# A nanobody against an ArnR1-like winged helix-turn-helix protein

The surface covered by the binder combined helical side chains with nearby strand and loop residues, and was largely hydrophobic with some charged and polar groups. It belonged to an ArnR1-like winged helix-turn-helix domain-containing protein from Sulfodiicoccus acidiphilus, and the binder was a 113-residue nanobody (VHH). All structures and binding changes described here were predicted by computation, not observed in experiments.

Target sequence: MRMLNKRELAIYLELRRKFGYLPFNIGDALSHMRPYFSPKVVLSVLRYLIKSGLVSEIDNFTFKLNDLEDYLFIDVVYPYLLRKASLRRRSQR

Starting nanobody: QVQLQESGGGLVQPGGSLRLSCAASGTTKPLNLMGWYRQAPGKERELVASIIYDEWIKYAESVEGRFTISRDNVKNTLYLQMNSLKPEDTAMYYCRDVDTDSWGQGTQVTVSS

Modelled complex:
């Protein structure tokens, strides 16, 4: 799974600032983001955030955010550290 | 206040088709966040199909492949094309504008074996 780009991170963090980890209505999210991004852009990013596990769909109109730190550790940090540990074992032979 | 009026329901045999319409009045805004719901006797109201702008269109598993939601922004009308109807589809069907949490009065669909 790839790192979030700047737009994806900005949308995630701004939605987290507004709604926390509480359920939110998609209309409220699109309205909140309207000064920055079109509904098409926000929905495209949300689709990726759902795929990546950073957003959960409760129903067709209701969503919630998941913890970004957990995502980073599971999909980015831990795989990287495991690979580094494997390389060190090989070089120490 | 948005007023929603469903039409197009009726009695149909299994395997038949119906096209539901939901006309919106009292607004000039596009119907961007809309859903079709249904409620059978003795059951809870359930979401059947939803449309979020032209980007997200979703269906309940029980109707996927048979029902199609669409919208005409010029006529300010939401549609539900229902094909291959089954007795289990018998219910009162409602449209909803999610932005205003407005509901229509409903239109009855009866699929009799």
């Amino acid at each position: 799974m790839r790192m979030l780009n700047k737009r994806e991170l900005a949308i995630y963090l701004e939605l987290r600032r507004k709604f926390g980890y509480l359920p939110f209505n998609i209309g409220d999210a699109l309205s909140h983001m309207r000064p920055y991004f079109s509904p098409k852009v926000v929905l495209s990013v949300l689709r990726y955030l759902i795929k990546s596990g950073l957003v959960s769909e409760i129903d067709n109109f209701t969503f919630k955010l998941n913890d970004l730190e957990d995502y980073l550790f599971i999909d980015v940090v831990y795989p990287y550290l495991l690979r580094k540990a494997s390389l060190r074992r090989r070089s120490q032979r | 206040q948005v007023q929603l009026q469903e039409s197009g329901g009726g009695l149909v045999q299994p395997g038949g088709s119906l096209r539901l319409s939901c006309a919106a009045s009292g607004t000039t805004k596009p119907l961007n966040l809309m859903g079709w719901y249904r409620q059978a006797p003795g059951k809870e109201r359930e979401l059947v199909a939803s449309i979020i702008y032209d980007e997200w269109i979703k269906y309940a598993e029980s109707v996927e492949g048979r029902f199609t939601i669409s919208r005409d922004n010029v006529k300010n009308t939401l549609y539900l094309q229902m094909n291959s109807l089954k007795p289990e589809d018998t219910a009162m069907y409602y449209c909803r504008d999610v932005d205003t949490d407005s509901w229509g009065q409903g239109t009855q669909v009866t699929v009799s074996s």

Numbering runs sequentially along each chain, without an antibody scheme. Every mutation was made in the binder, and each trial was built on and compared with the template, meaning the best design up to that point.

## CDR2 and its neighbours

Trial 1 combined K58L in CDR2 with V98I in CDR3 and was expected to reduce affinity. Binder Lys58 had formed a salt bridge with target Glu57 and rested against target Asn60, while binder Val98 had touched target Phe61. The variant could not be placed reliably. Leucine cannot form a salt bridge, which may explain the loss, but the bulkier isoleucine could also have contributed.

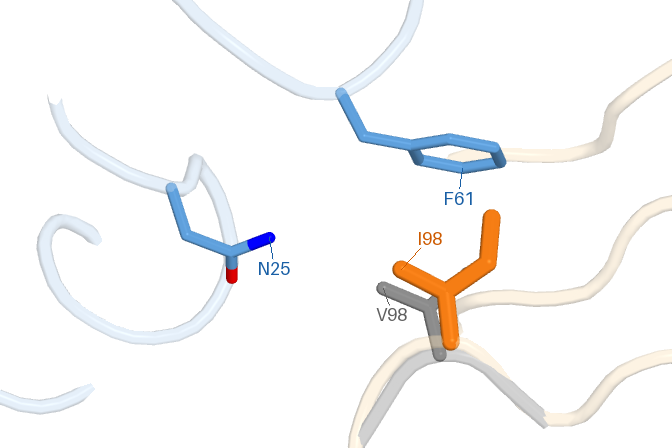
V98I overlaid on the template pose near target Asn25 and Phe61, with the old side chain gray, the new one orange and target residues blue. The close-ups each come from a single predicted structure, whose polar contacts are dashed; the text follows the consensus of the predictions, so the two can differ.

In trial 2, I52N in CDR2 was expected to hurt binding severely. Binder Ile52 had lain against target Leu43 and Phe61, and with asparagine no dependable pose emerged. A polar amide probably suited these nonpolar neighbours poorly, since it would give up water without gaining hydrogen-bond partners.

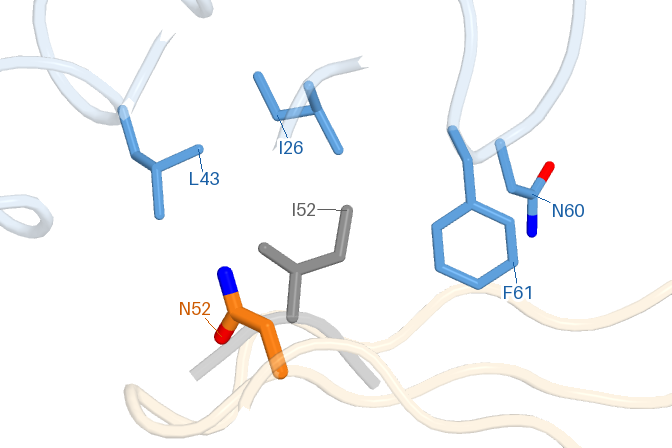
I52N overlaid on the template pose, with target Ile26, Leu43, Asn60 and Phe61.

Trial 3 introduced L33I in CDR1, and the modelled interface improved. Binder Leu33 had only grazed target Gly27, whereas isoleucine settled against target Ile26 and Phe61. Branching closer to the backbone apparently put the same nonpolar bulk where the target could use it. Elsewhere, binder Ser50 lost its packing against target Asn60, though not its hydrogen bond, and binder Tyr53 lost contact with target Leu43. The variant became the template.

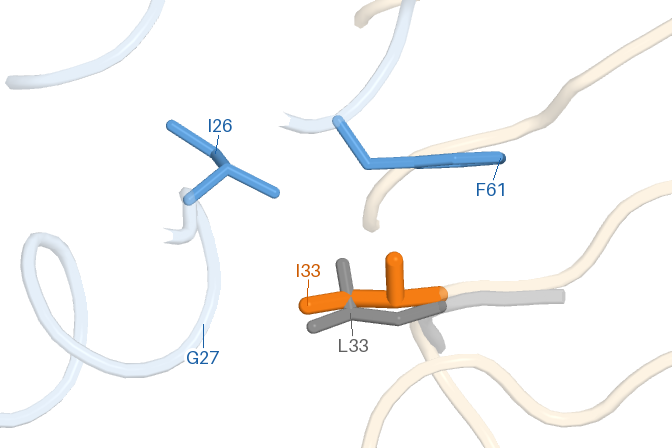
L33I with target Ile26, Gly27 and Phe61.

With S50W/I52F in CDR2, trial 4, the modelled interface deteriorated sharply. Binder Ser50 had hydrogen-bonded to target Asn60 and touched Phe61, and binder Ile52 had by now been in contact with target Ile26, Leu43 and Phe61. The variant had no trustworthy pose. The aromatic rings may have overfilled this region, although their effects could not be separated.

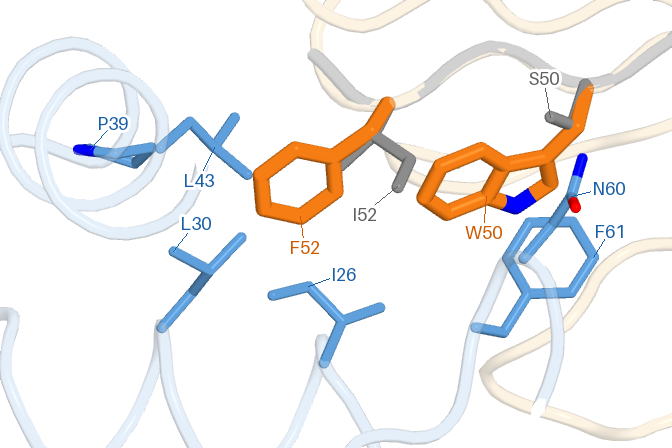
S50W/I52F overlaid on the template pose, with target Ile26, Leu30, Pro39, Leu43, Asn60 and Phe61.

Trial 5, E55V/W56F in CDR2, was expected to enhance affinity. Binder Val55 lost the glutamate's contact with target Lys40 but kept the one with Leu43 and the backbone hydrogen bond to Arg47. Binder Phe56 reached the same target residues as the tryptophan: Leu43, Leu46, Arg47, Ile50 and Phe63. The packing lost in trial 3 also returned. Smaller, nonpolar side chains may have seated the loop better on the helix, but neither mutation was tested alone. Both joined L33I in the template.

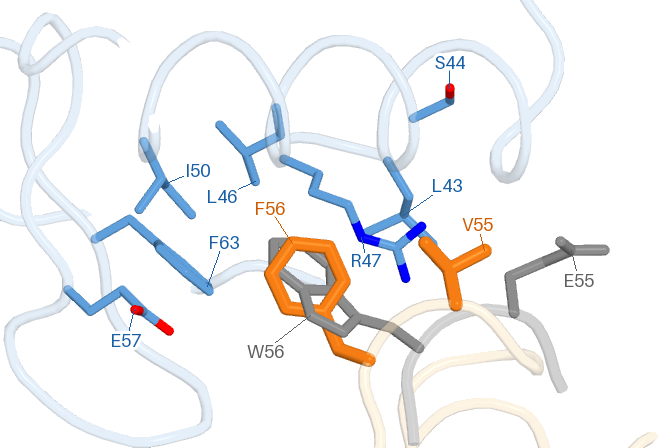
E55V/W56F with target Leu43, Ser44, Leu46, Arg47, Ile50, Glu57 and Phe63.

## CDR1 and CDR3

In trial 6, M34A in CDR1 left the modelled interface essentially unchanged. Methionine and alanine each made only marginal contact with target Phe61, suggesting that the longer side chain added little to binding. The template was retained.

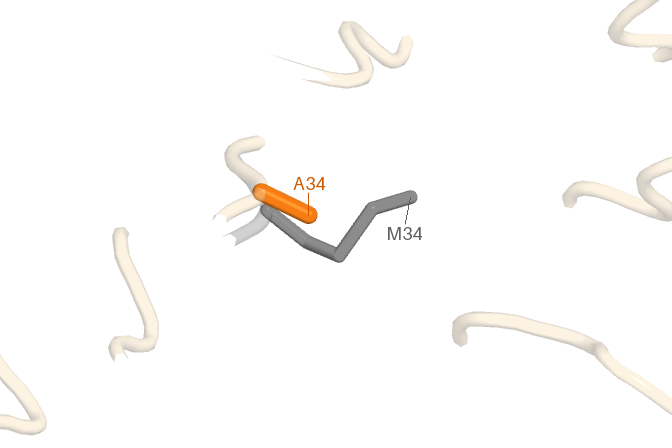
M34A, with no target residue close enough to be drawn.

Trial 7 made the CDR1 mutation K29R, which was expected neither to help nor to hurt. Both side chains were positively charged and neither engaged the target consistently, so the mutation was not adopted.

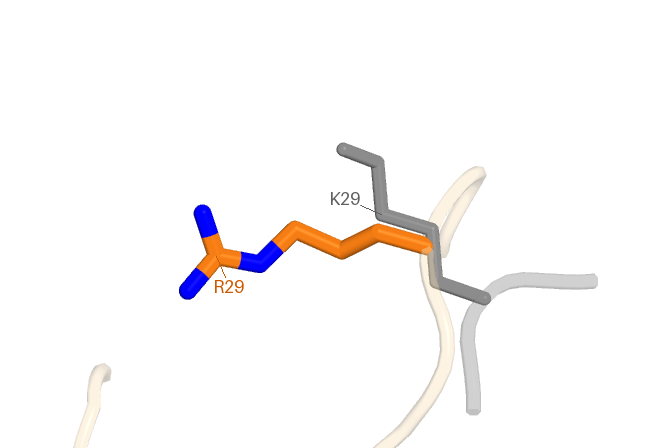
K29R, with no target residue near enough to show.

T28D/M34A, both in CDR1, made little difference to predicted affinity in trial 8. Binder position 28 lacked a stable target partner as either threonine or aspartate, and binder Ala34 again only brushed target Phe61. The pair was set aside.

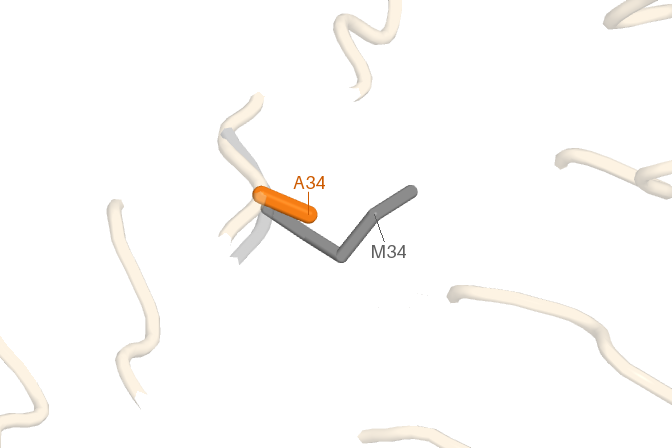
M34A in the double mutant, with no target residue in drawing range.

Trial 9 paired M34A with D99E in CDR3, and the modelled interface held about level. Binder Asp99 had just reached target Gly27, a contact the longer glutamate did not sustain, while position 34 still skimmed target Phe61. So faint a contact was apparently dispensable, and the template stayed in place.

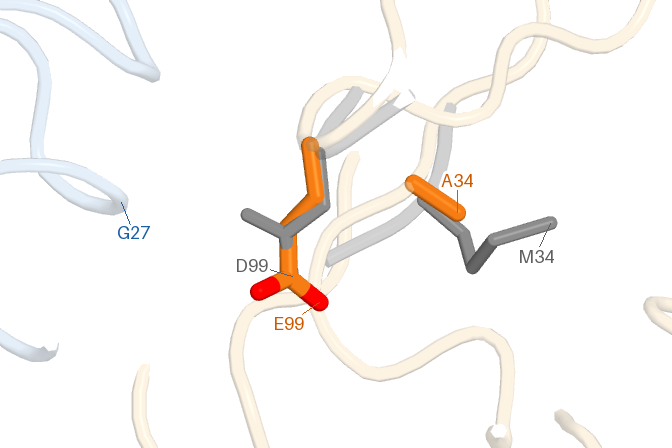
M34A/D99E with target Gly27.

## Binder positions 50 and 53, and CDR1

Trial 10, S50H/Y53F in CDR2, was expected to reduce affinity greatly. Binder Ser50 had hydrogen-bonded to target Asn60 and nestled against Asn60 and Phe61, while binder Tyr53 had covered target Leu30, Pro39 and Leu43. No reliable binding mode was found. Histidine may have been too large for the serine site, and this pair could not show whether the tyrosine hydroxyl mattered.

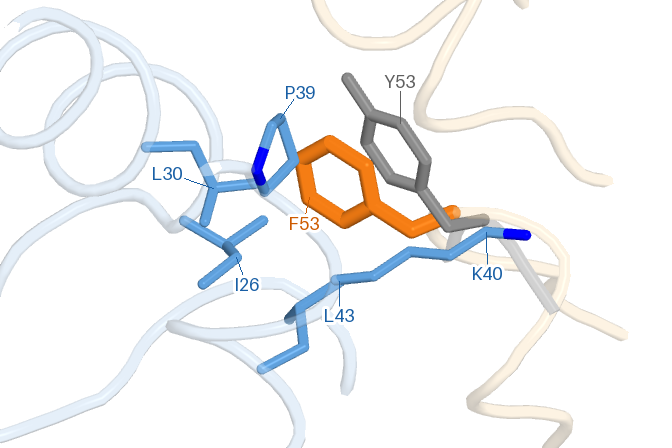
Y53F overlaid on the template pose, with target Ile26, Leu30, Pro39, Lys40 and Leu43.

Trial 11 tested T28D alone, with no appreciable change in predicted binding. As in trial 8, the added negative charge in CDR1 found no lasting partner on the target, and it was not carried forward.

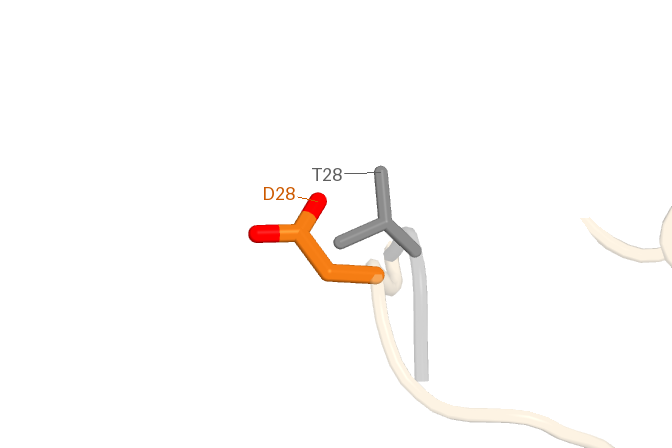
T28D, with no target residue close enough to appear.

In trial 12, the single mutation S50Y made the modelled interface deteriorate markedly. The serine's hydrogen bond to target Asn60 and its fit against Phe61 gave way to an uncertain pose. Every variant with a ring at binder position 50 had fared this way, and this one showed that the position alone could be responsible. The likely reason was too little room beside the target loop.

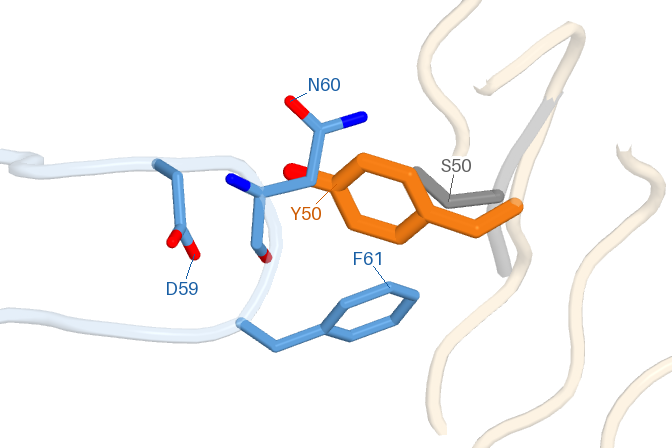
S50Y overlaid on the template pose, with target Asp59, Asn60 and Phe61.

## The binder face opposite the target's Leu43 helix

Trial 13 combined F56L in CDR2 with D99E in CDR3 and was expected to hurt binding. Binder Leu56 kept target Leu43 and Arg47 but no longer reached Leu46, Ile50 or Phe63. Binder Glu99 again lost the faint contact with target Gly27. Since D99E had been tolerated in trial 9, the reduced hydrophobic contact at position 56 was the likelier cause.

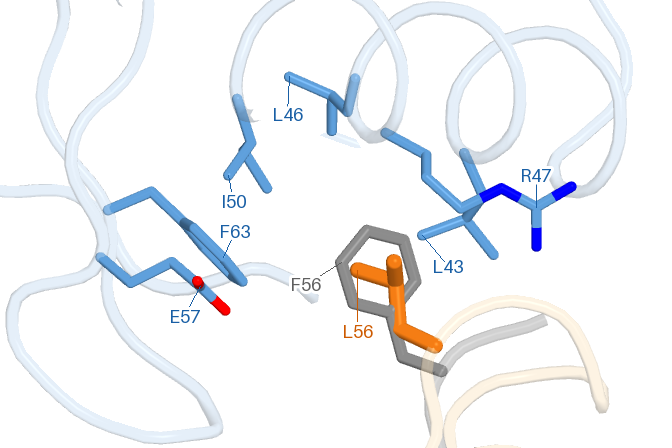
F56L in the double mutant, with target Leu43, Leu46, Arg47, Ile50, Glu57 and Phe63.

For I52Y/V98H, spanning CDR2 and CDR3 in trial 14, a large drop in affinity was predicted. Binder Ile52 had fitted among target Ile26, Leu43 and Phe61, with binder Val98 also against Phe61. The variant could not be positioned with confidence. Both mutations put larger, more polar rings in place of compact aliphatic groups, and either could have disturbed the fit around Phe61.

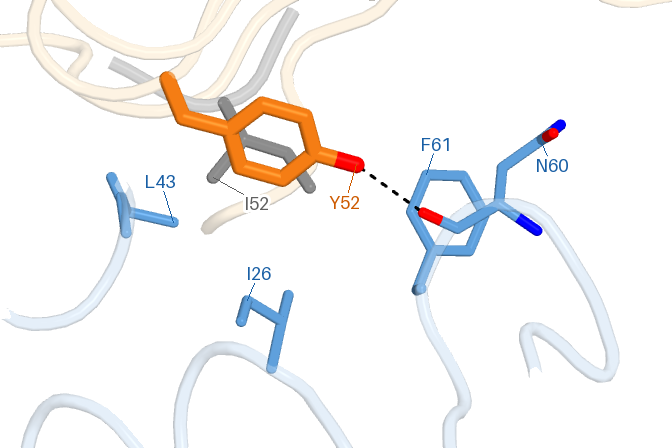
I52Y with target Ile26, Leu43, Asn60 and Phe61.

Trial 15, Y53N in CDR2, was expected to hurt substantially. The ring of binder Tyr53 had spread across target Leu30, Pro39 and Leu43, and the asparagine variant had no well-defined pose. A short polar side chain presumably could not cover that nonpolar patch.

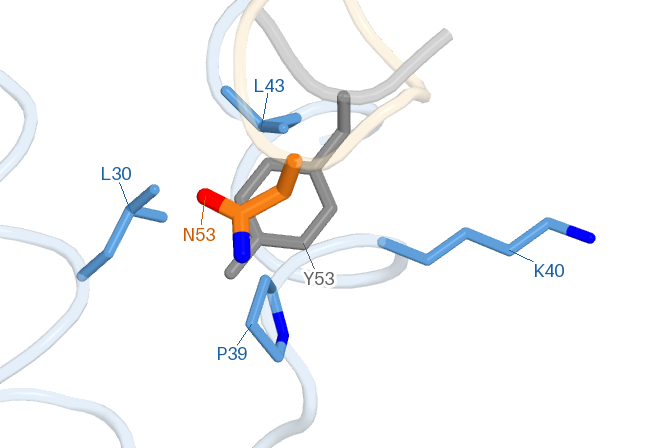
Y53N with target Leu30, Pro39, Lys40 and Leu43.

When trial 16 introduced F56Y in CDR2, the modelled interface deteriorated. Binder Tyr56 gained a hydrogen bond to target Glu57, and binder Lys58 also moved against Glu57. The ring kept target Leu43 and Arg47 but lost Leu46, Ile50 and Phe63. The hydroxyl appeared to draw it away from the hydrophobic site, at a cost the new bond did not repay.

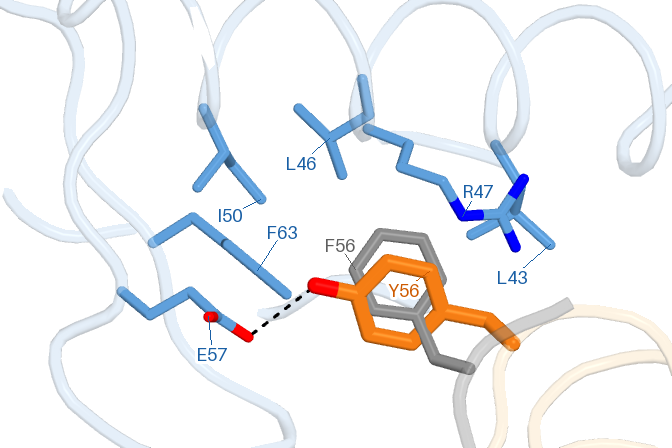
F56Y with target Leu43, Leu46, Arg47, Ile50, Glu57 and Phe63.

In trial 17, F56L alone was expected to reduce affinity. Binder Leu56 again touched only target Leu43 and Arg47, so this mutation was sufficient to explain trial 13. Leucine was nonpolar but seemingly too small to span the site that phenylalanine and tryptophan had both covered.

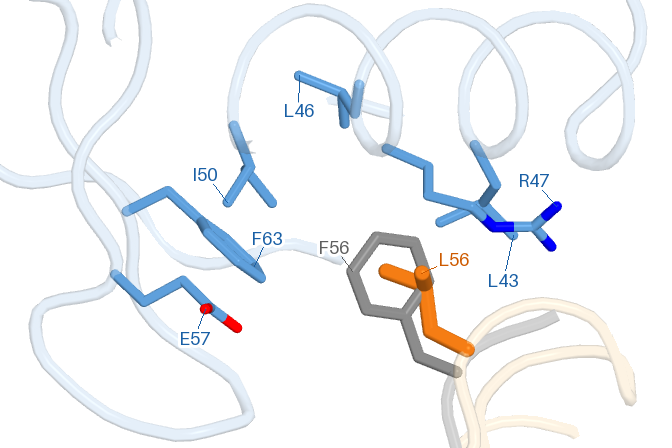
F56L as a single mutation, with target Leu43, Leu46, Arg47, Ile50, Glu57 and Phe63.

## What the target wants from a binder

The best design was the template from trial 5, carrying L33I/E55V/W56F. It was predicted to bind far better than the starting nanobody, although its modelled interface was only moderately certain.

Final nanobody: QVQLQESGGGLVQPGGSLRLSCAASGTTKPLNIMGWYRQAPGKERELVASIIYDVFIKYAESVEGRFTISRDNVKNTLYLQMNSLKPEDTAMYYCRDVDTDSWGQGTQVTVSS

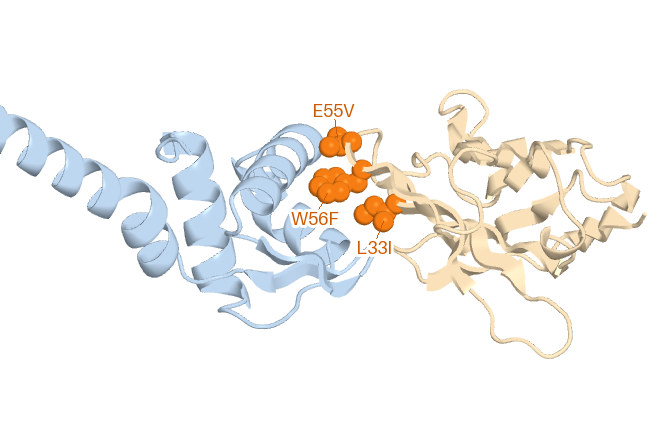
The final complex, with the target pale blue, the binder pale orange and side chains that differ from the start as orange spheres.

The predictions favored an interface carried mainly by CDR2 and built on close nonpolar fit. Binder position 56 did best with phenylalanine, reaching target Leu46, Ile50 and Phe63, in combination with Val55, whose backbone bonded to target Arg47. Binder Tyr53 supplied a broad ring over target Leu30, Pro39 and Leu43. Around target Phe61, the preferred design used aliphatic side chains: Ile33, Ile52, Val98 and the unvaried framework residue Leu47.

The polar contacts in that design came from a small Ser50 bonded to target Asn60 and from salt bridges joining binder Lys58 to target Glu57 and binder Asp54 to target Lys40. Neither bridge was tested in isolation.

The predictions disfavored bulky rings at binder position 50, asparagine at 52 or 53, and leucine or tyrosine at 56. Aromatic residues at 52 also fared badly, though only alongside other mutations. The mutations tried at binder positions 28, 29, 34 and 99, where target contact was faint or absent, offered no predicted gain.